The target is a NifX-family protein from Bacillota, predicted to bind an iron-molybdenum cluster. The site is a patch of strands and neighbouring loops that mixes hydrophobic and charged side chains, and the binder is a helical miniprotein of 89 residues.

Target sequence: MRVGFASTDGIVINEHFGHAKYWEIYDIGTELSLVETRMVRAGCNCHDPSLFEEMLNVLSDCKALFVSKIGKEAAQFVAQKGIRIFEAAGDIEEIGRVIIEQEILDEVT

Starting binder: SRLKRYKHRFKAMGQMADPDFEAVLARAEGMSDEELRARGREFEERLERLERELGNERDAMERLHSEMSAEDSAIFVAYLARELERQAQ

This is the structural model for those sequences.
């Protein structure tokens, strides 16, 4: 299963959804595996729905996204695309292990 | 690892800046080991100086990338990939 983490440094989840420029893409199975870093055209006045569409097209293969914060409107938009959205902060690898150990995303076939 | 983060970040920035980046990268991947190391070490040294100067890894990487052509970025990504392969042995 593929997931994205919003991060300024590739180490911690620390970006608001609307400000997230870099996304760390991981595959989660029995372990957490970094696939790649993706860049989106986010960063300013990201309440525009057309910009959300562009961002989610870059992340369209992800089943879940992890951000430090997300507003109601953006969360509804992400959910409308069938992507699960989570608010979390902290070390990506530690959170990834928690996701695996607690089977948080196991509902996906 | 630091080199892995650099590789993924510079590849992402290159893809965003140039729609043909994958083709440029494929050409760089064909370069000799000697040439890639010579060019790649120069970029790595510049990045380390920028990190010390700016105190921030993200800002340093973005600054260095702003000074690079698409070819420069592709060369650095190819260099980092080979260095990571050497470290895995």
């Amino acid at each position: 299963m593929r997931v994205g983490f919003a991060s300024t440094d590739g180490i911690v989840i620390n970006e608001h959804f609307g400000h997230a420029k870099y996304w760390e893409i991981y595959d989660i199975g029995t372990e957490l595996s970094l696939v790649e870093t993706r860049m989106v055209r986010a960063g300013c006045n990201c309440h525009d729905p057309s910009l959300f569409e562009e961002m989610l097209n870059v992340l369209s293969d992800c089943k879940a996204l992890f951000v430090s914060k997300i507003g109601k409107e953006a969360a509804q938009f992400v959910a409308q695309k069938g992507i699960r959205i989570f608010e979390a902060a902290g070390d990506i690898e530690e959170i990834g292990r928690v996701i695996i150990e607690q089977e948080i995303l196991d509902e996906v076939t | 690892s630091r080199l892995k983060r650099y590789k993924h970040r510079f590849k992402a920035m290159g893809q965003m800046a140039d729609p043909d980046f994958e083709a440029v990268l494929a050409r760089a991947e064909g370069m000799s080991d000697e040439e890639l190391r010579a060019r790649g070490r120069e970029f790595e040294e510049r990045l380390e100086r920028l990190e010390r100067e700016l105190g921030n890894e993200r800002d340093a990487m973005e600054r260095l990338h702003s000074e690079m052509s698409a070819e420069d970025s592709a060369i650095f990504v190819a260099y980092l990939a080979r260095e990571l392969e050497r470290q895995a042995q």

The target's strands contribute Tyr22 and Leu34 through Met39, and its loops add Ser7 through Ile11, Lys21, Val40 and Arg41. The starting binder meets this surface with helices 1 and 4. All structures and outcomes here are computed predictions, untested by experiment.

Round 1 changes the binder's Ala12 to Leu, Met13 to Thr and Glu62 to Asp. On the target, Ala12 touches Thr37 and Arg38, Met13 touches Tyr22, and Glu62 forms a salt bridge with Lys21 and a hydrogen bond with Tyr22. Once these replacements are introduced, the predicted interaction weakens. No reliable pose emerges. Leucine may crowd the strand, or the shorter aspartate may miss its partners, but the effects cannot be separated.

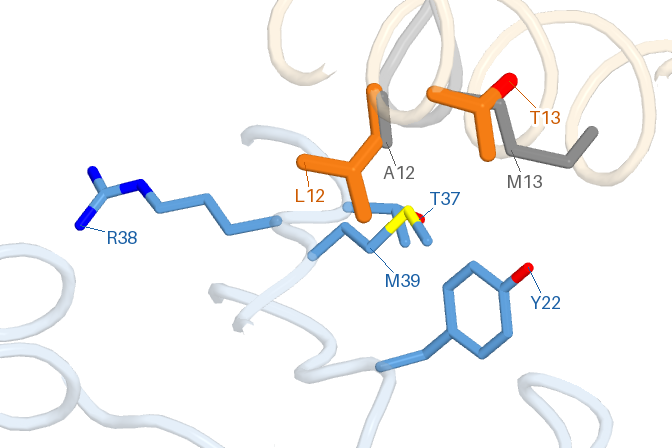
Ala12 to Leu and Met13 to Thr are overlaid on the earlier pose, with old side chains gray, new ones orange, and target Tyr22, Thr37, Arg38 and Met39 blue. The close-ups each come from a single predicted structure, whose polar contacts are dashed; a bond that most other predictions lack is treated as absent in the text.

Round 2 changes Arg5 to Gln and Arg9 to Lys in helix 1. Arg5 lies against target Gly10 and Ile11, while Arg9 hydrogen-bonds to the target's Thr8 backbone, touches Tyr22 and pairs with Glu24. When assessed, the binder is predicted to underperform the starting design. Its placement is uncertain. Lysine keeps the charge but lacks arginine's flat, hydrogen-bonding guanidinium group, which may matter, as may the shorter side chain at position 5.

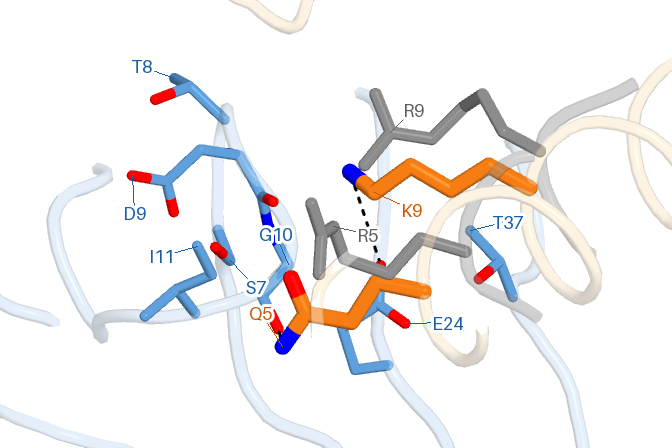
Arg9 to Lys and Arg5 to Gln appear beside target Ser7 through Ile11, Glu24 and Thr37.

Round 3 changes Arg9 to Asp and Met13 to Trp, both at binder positions touching target Tyr22. Modelled engagement of the target wanes, and no dependable pose is found. Aspartate could be repelled by target Glu24, and tryptophan may be too bulky beside the tyrosine.

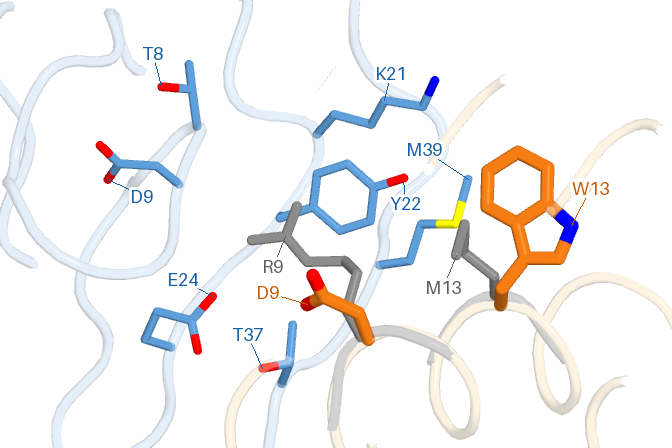
Arg9 to Asp and Met13 to Trp are overlaid on the earlier pose near target Tyr22, Glu24 and Met39.

Round 4 changes only His8 to Pro, where the binder's histidine rests on target Leu34 and Glu36. The binder with proline is a weaker predicted hit than the starting design and cannot be placed with confidence. Proline lacks the backbone hydrogen that a helix uses for bonding, so it may distort helix 1 besides removing the histidine's packing.

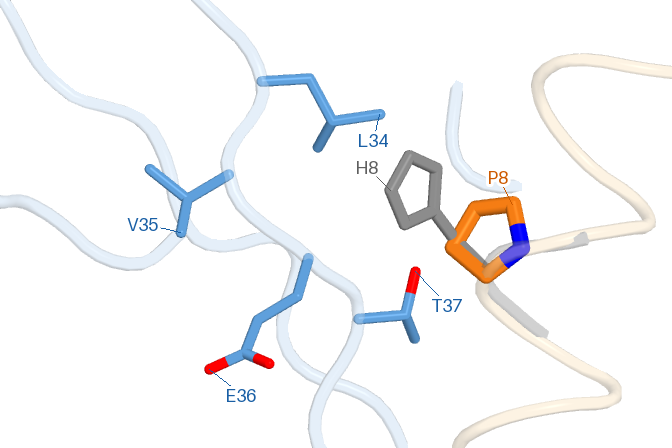
His8 to Pro is shown against target Leu34 through Thr37.

Round 5 changes Arg58 to Glu and Glu62 to Ala in helix 4. Arg58 touches target Thr8 and Tyr22 and pairs with target Glu15, but sits near the like charge of target Lys21, the partner of Glu62. This variant's engagement is expected to fade. Its pose is unresolved, and the loss of both original salt bridges is a plausible cause.

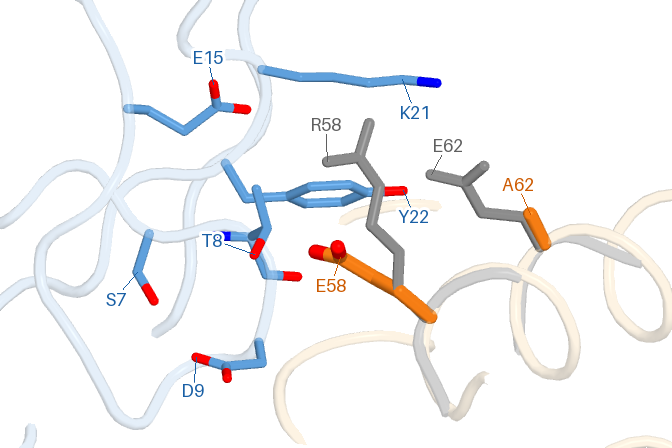
Arg58 to Glu and Glu62 to Ala are overlaid on the earlier pose near target Glu15, Lys21 and Tyr22.

Round 6 changes Arg58 to Gln alone, removing the same arginine from beside target Glu15 and Lys21. Once glutamine is introduced, the predicted interaction strengthens. Gln58 rests against target Tyr22 and hydrogen-bonds to it, while the binder's Arg9 gains a hydrogen bond to the backbone of target Ser7 and contact with target Asp9. A neutral amide probably relieves repulsion from Lys21 while still suiting this polar patch. The variant becomes the best design so far, and Gln58 is carried forward.

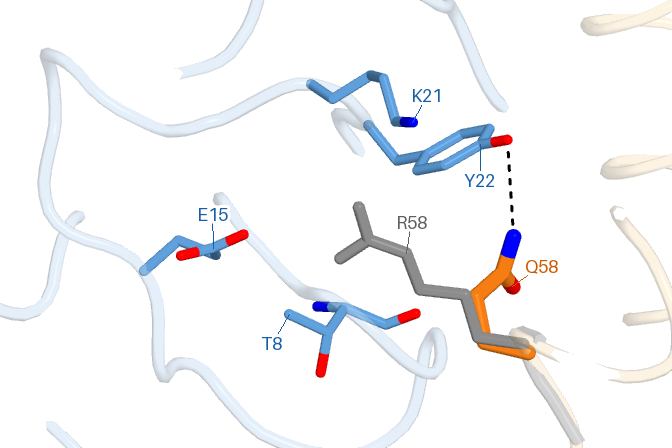
Arg58 to Gln is shown with target Thr8, Glu15, Lys21 and Tyr22.

Round 7 changes Tyr79 to Phe in helix 5, at a position without steady target contact. On assessment, the binder is predicted to perform about like the best design so far. Phe79 also stays off the interface, which probably explains the result, although the binder's Ala12 loses contact with target Arg38. Tyr79 is retained.

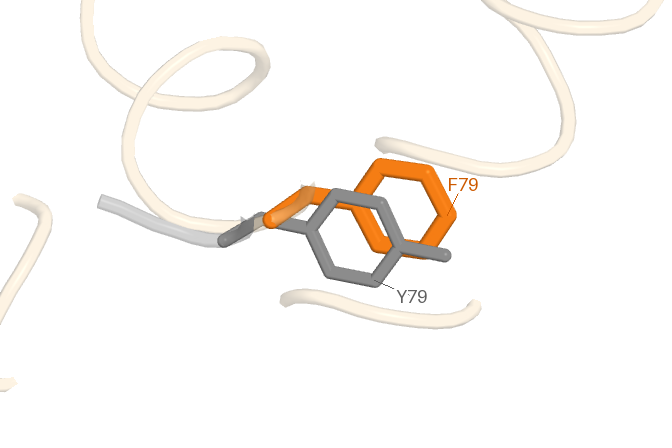
Tyr79 to Phe is shown with no target residue close enough to draw.

Round 8 changes the binder's Met13 to Leu and Glu62 to Leu. Both original residues contact target Tyr22, and Glu62 also pairs with target Lys21. Computed engagement wanes sharply, leaving no trustworthy pose. Leucine can make neither of the glutamate's polar bonds, though its branched shape at position 13 could also be responsible.

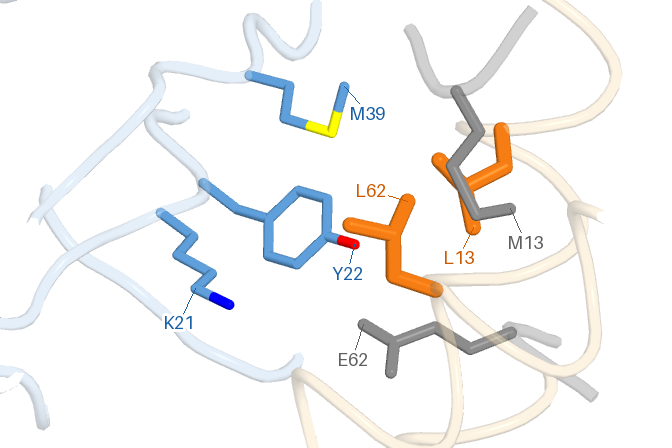
Glu62 to Leu and Met13 to Leu appear beside target Lys21, Tyr22 and Met39.

Round 9 changes His8 to Asn and Met16 to Leu in helix 1. His8 lies on target Leu34 and Glu36, and Met16 on target Met39 and Val40. The resulting binder is a far weaker predicted hit than the best design so far, with no settled placement. Both new side chains have less reach, so either may leave the target surface poorly covered.

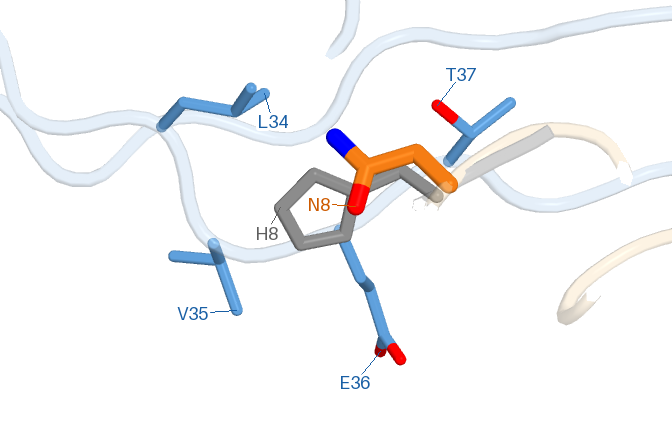
His8 to Asn is shown against target Leu34 through Thr37.

Round 10 changes the binder's Ala12 to Glu and Gln58 to Tyr. Ala12 sits against target Thr37 and Arg38, and Gln58 hydrogen-bonds to target Tyr22. The variant's engagement is expected to fade markedly. No reliable pose is available, but both replacements add bulk where the fit may already be close.

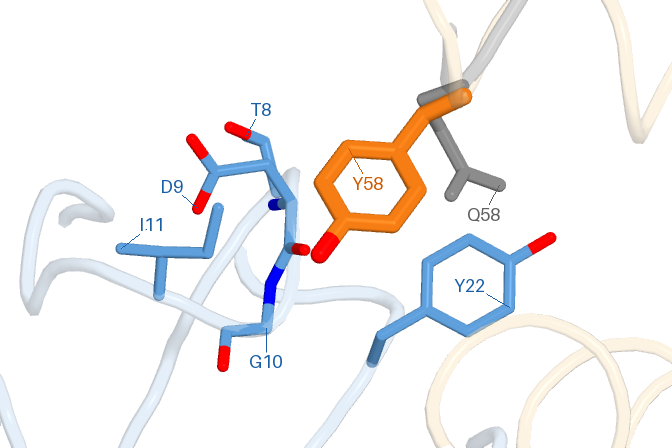
Gln58 to Tyr is overlaid on the earlier pose near target Thr8 through Ile11 and Tyr22.

Round 11 changes the binder's Arg9 to Ala and Glu57 to Phe. On the target, Arg9 bonds to the Ser7 and Thr8 backbone, pairs with Glu24 and touches Asp9, Tyr22 and Thr37, whereas Glu57 only grazes Asp9. Once the pair is introduced, the predicted interaction weakens greatly and the pose becomes uncertain. Losing the well-connected arginine seems the likelier cause, though it is not tested alone.

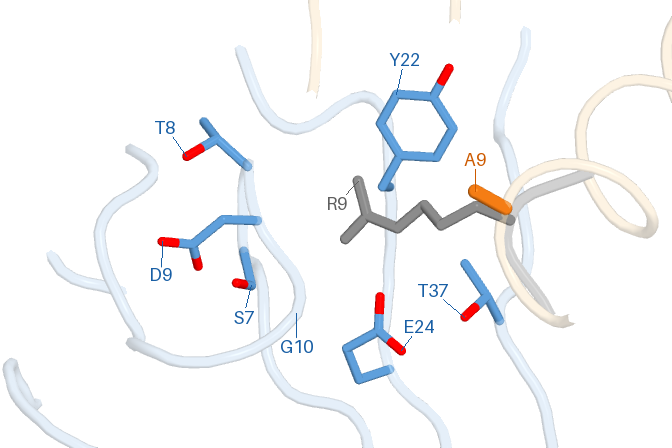
Arg9 to Ala is overlaid on the earlier pose near target Ser7, Thr8, Tyr22 and Glu24.

Round 12 changes Arg5 to Ser, Arg9 to Tyr and Glu62 to Lys. The binder's two arginines line the target loop from Ser7 to Ile11, and its glutamate pairs with target Lys21. When assessed, this binder is predicted to fall far short of the best design so far. It has no convincing pose. Reversing the charge opposite Lys21 probably creates repulsion, and the loop contacts may suffer too.

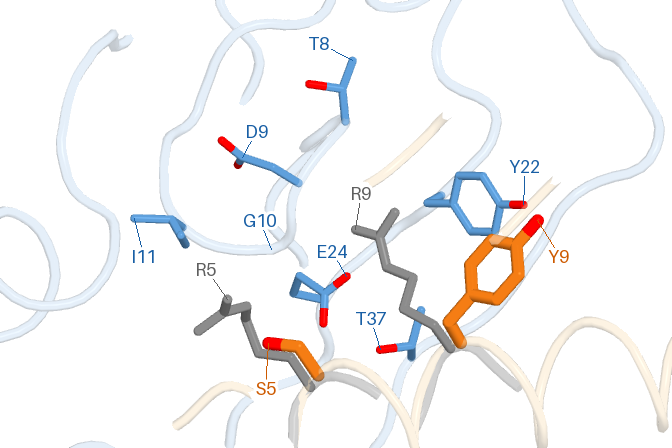
Arg9 to Tyr and Arg5 to Ser are overlaid on the earlier pose near target Thr8 through Ile11, Tyr22 and Glu24.

Round 13 changes only His8 to Val, at the binder's contact with target Leu34 and Glu36. Modelled engagement drops steeply, and the binder cannot be reliably positioned. Valine is short and branches next to the backbone, which helices tend to disfavor. As with proline and asparagine, the cost may combine loss of the histidine ring with a less stable helix.

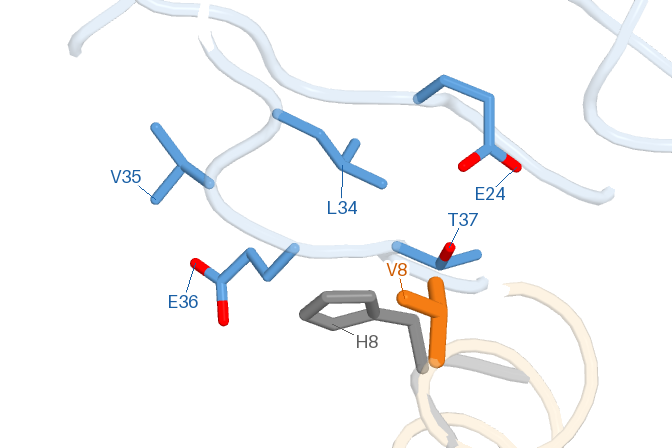
His8 to Val is overlaid on the earlier pose near target Glu24 and Leu34 through Thr37.

Round 14 changes Phe10 to Met, Gly14 to Ala and Met16 to Phe in helix 1. Only Met16 has steady target contacts, with Met39 and Val40. The binder with these replacements is a stronger predicted hit than the best design so far. Phe16 keeps both contacts and also reaches target Arg41. Its broad ring may cover this patch better, while alanine in place of glycine may steady the helix. No single replacement can take the credit, and all three are carried forward.

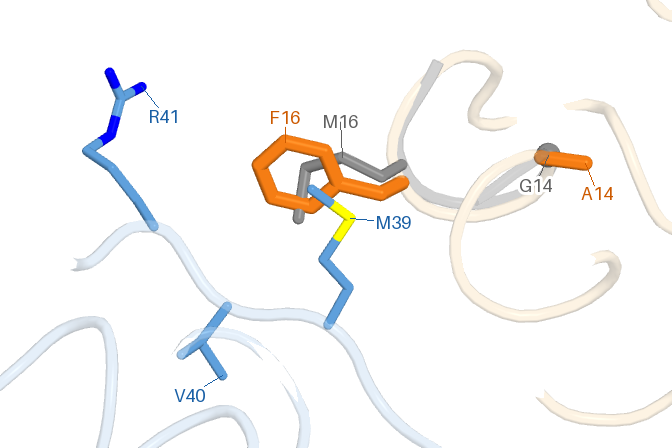
Met16 to Phe and Gly14 to Ala are shown with target Met39, Val40 and Arg41.

Round 15 changes the binder's Arg9 to Ser, Ala12 to Asn and Phe16 to Lys. Arg9 bonds to target Ser7, Thr8 and Glu24, while the other two cover target Thr37 through Arg41. This variant's engagement is expected to fade severely, and no clear pose remains. Serine is probably too short to reach the loop, asparagine may crowd the strand, and lysine brings positive charge toward target Arg41.

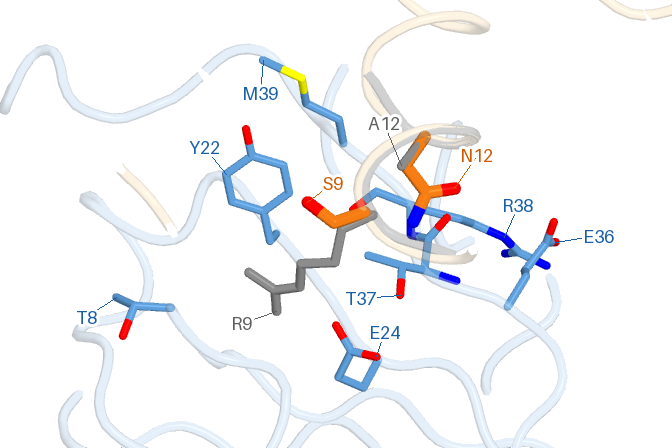
Arg9 to Ser and Ala12 to Asn are overlaid on the earlier pose near target Thr8, Tyr22, Thr37 and Arg38.

Round 16 changes the binder's Arg5 to Ile, Arg9 to Thr and Glu62 to Gln. Arg5 touches target Ile11, Arg9 holds the backbone of the same loop, and Glu62 bonds to target Lys21 and Tyr22. Once these are introduced, the computed interaction becomes much weaker, with no dependable placement. The short, branched residues may miss the loop, and neutral glutamine cannot form a salt bridge.

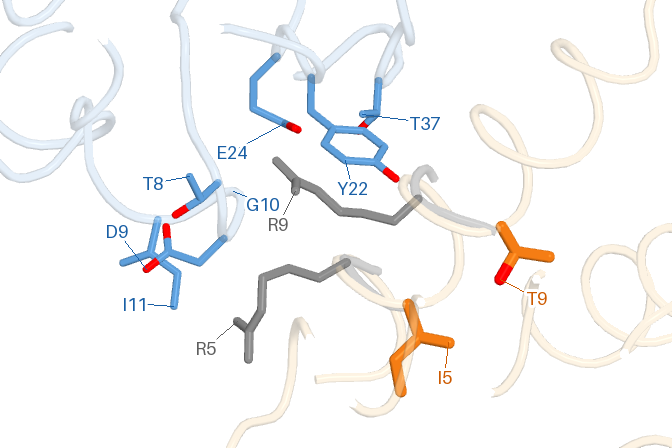
Arg9 to Thr and Arg5 to Ile are overlaid on the earlier pose near target Thr8 through Ile11 and Tyr22.

Round 17 changes Tyr6 to Leu in helix 1 and Met61 to Gln in helix 4, where neither original residue steadily touches the target. On assessment, the binder is predicted to outperform the best design so far. The new residues also lack steady target contact. The binder's Gln58 gains contact with target Asp9, while its Arg9 loses that contact and its bonds to target Ser7 and Glu24. These shifts do not explain the gain, which might arise within the binder's fold. Both replacements are carried forward.

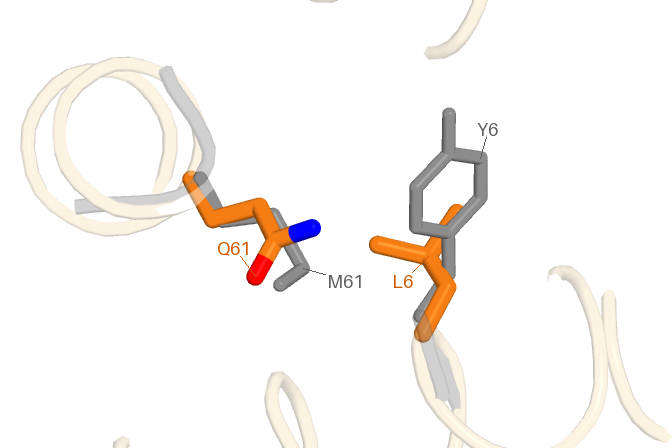
Tyr6 to Leu and Met61 to Gln are shown with no target residue near enough to draw.

Round 18 changes the binder's Arg9 to Glu, Ala12 to Trp and Phe16 to His. Arg9 now bonds to the target's Thr8 backbone and touches Tyr22, while Ala12 and Phe16 span target Thr37 through Arg41. Predicted engagement wanes dramatically, and the pose is unresolved. Glutamate cannot donate arginine's hydrogen bond, tryptophan probably overfills the alanine's space, and histidine is less hydrophobic than phenylalanine. Any of these could contribute.

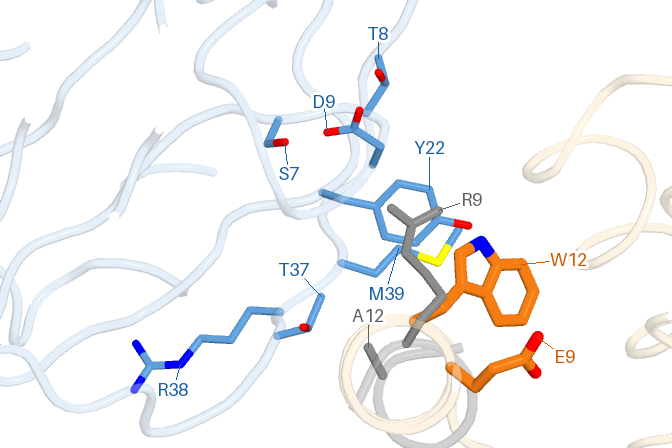
Arg9 to Glu and Ala12 to Trp are overlaid on the earlier pose near target Thr8, Tyr22, Thr37 and Arg38.

The best design overall comes from round 17 and carries Tyr6 to Leu, Phe10 to Met, Gly14 to Ala, Met16 to Phe, Arg58 to Gln and Met61 to Gln. It is predicted to be far better than the start, and its interface is modelled with confidence.

Final binder: SRLKRLKHRMKAMAQFADPDFEAVLARAEGMSDEELRARGREFEERLERLERELGNEQDAQERLHSEMSAEDSAIFVAYLARELERQAQ

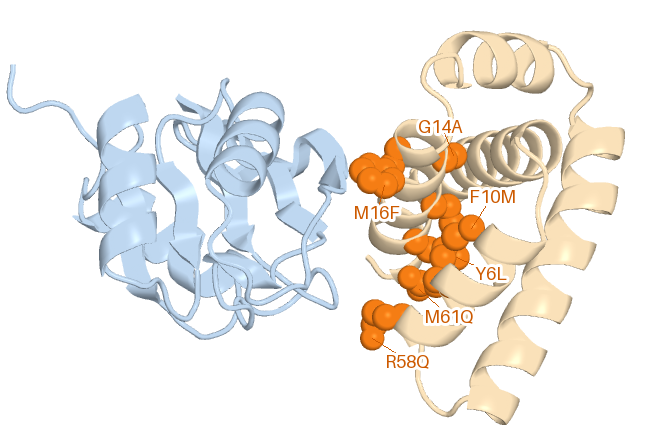
The final complex shows the target in pale blue and the binder in pale orange, with side chains that differ from the start as orange spheres.

The predictions favor a binder that lays one face of helix 1 along the target from Leu34 to Arg41. Lys4 and His8 cover target Leu34, a small Ala12 fits against target Thr37 and Arg38, a flexible Met13 spans target Tyr22 and Met39, and an aromatic Phe16 covers target Met39 through Arg41. Long arginines at binder positions 5 and 9 reach the neighbouring loop. Arg9 keeps its hydrogen bond to the target's Thr8 backbone in every improved design, whereas its salt bridge to target Glu24 appears dispensable.

On helix 4, the predictions favor a neutral amide at position 58, finally resting against target Asp9, and a glutamate at 62 to meet target Lys21 and Tyr22. They disfavor proline or valine at binder position 8, larger residues at 12, loss of Arg9 or Glu62, and positive charge near target Lys21. Among these preferences, only those at positions 8 and 58 rest on single replacements, and the others are inferred from combined changes or modelled contacts. With these contact residues preserved, replacements away from the interface can also improve predicted binding.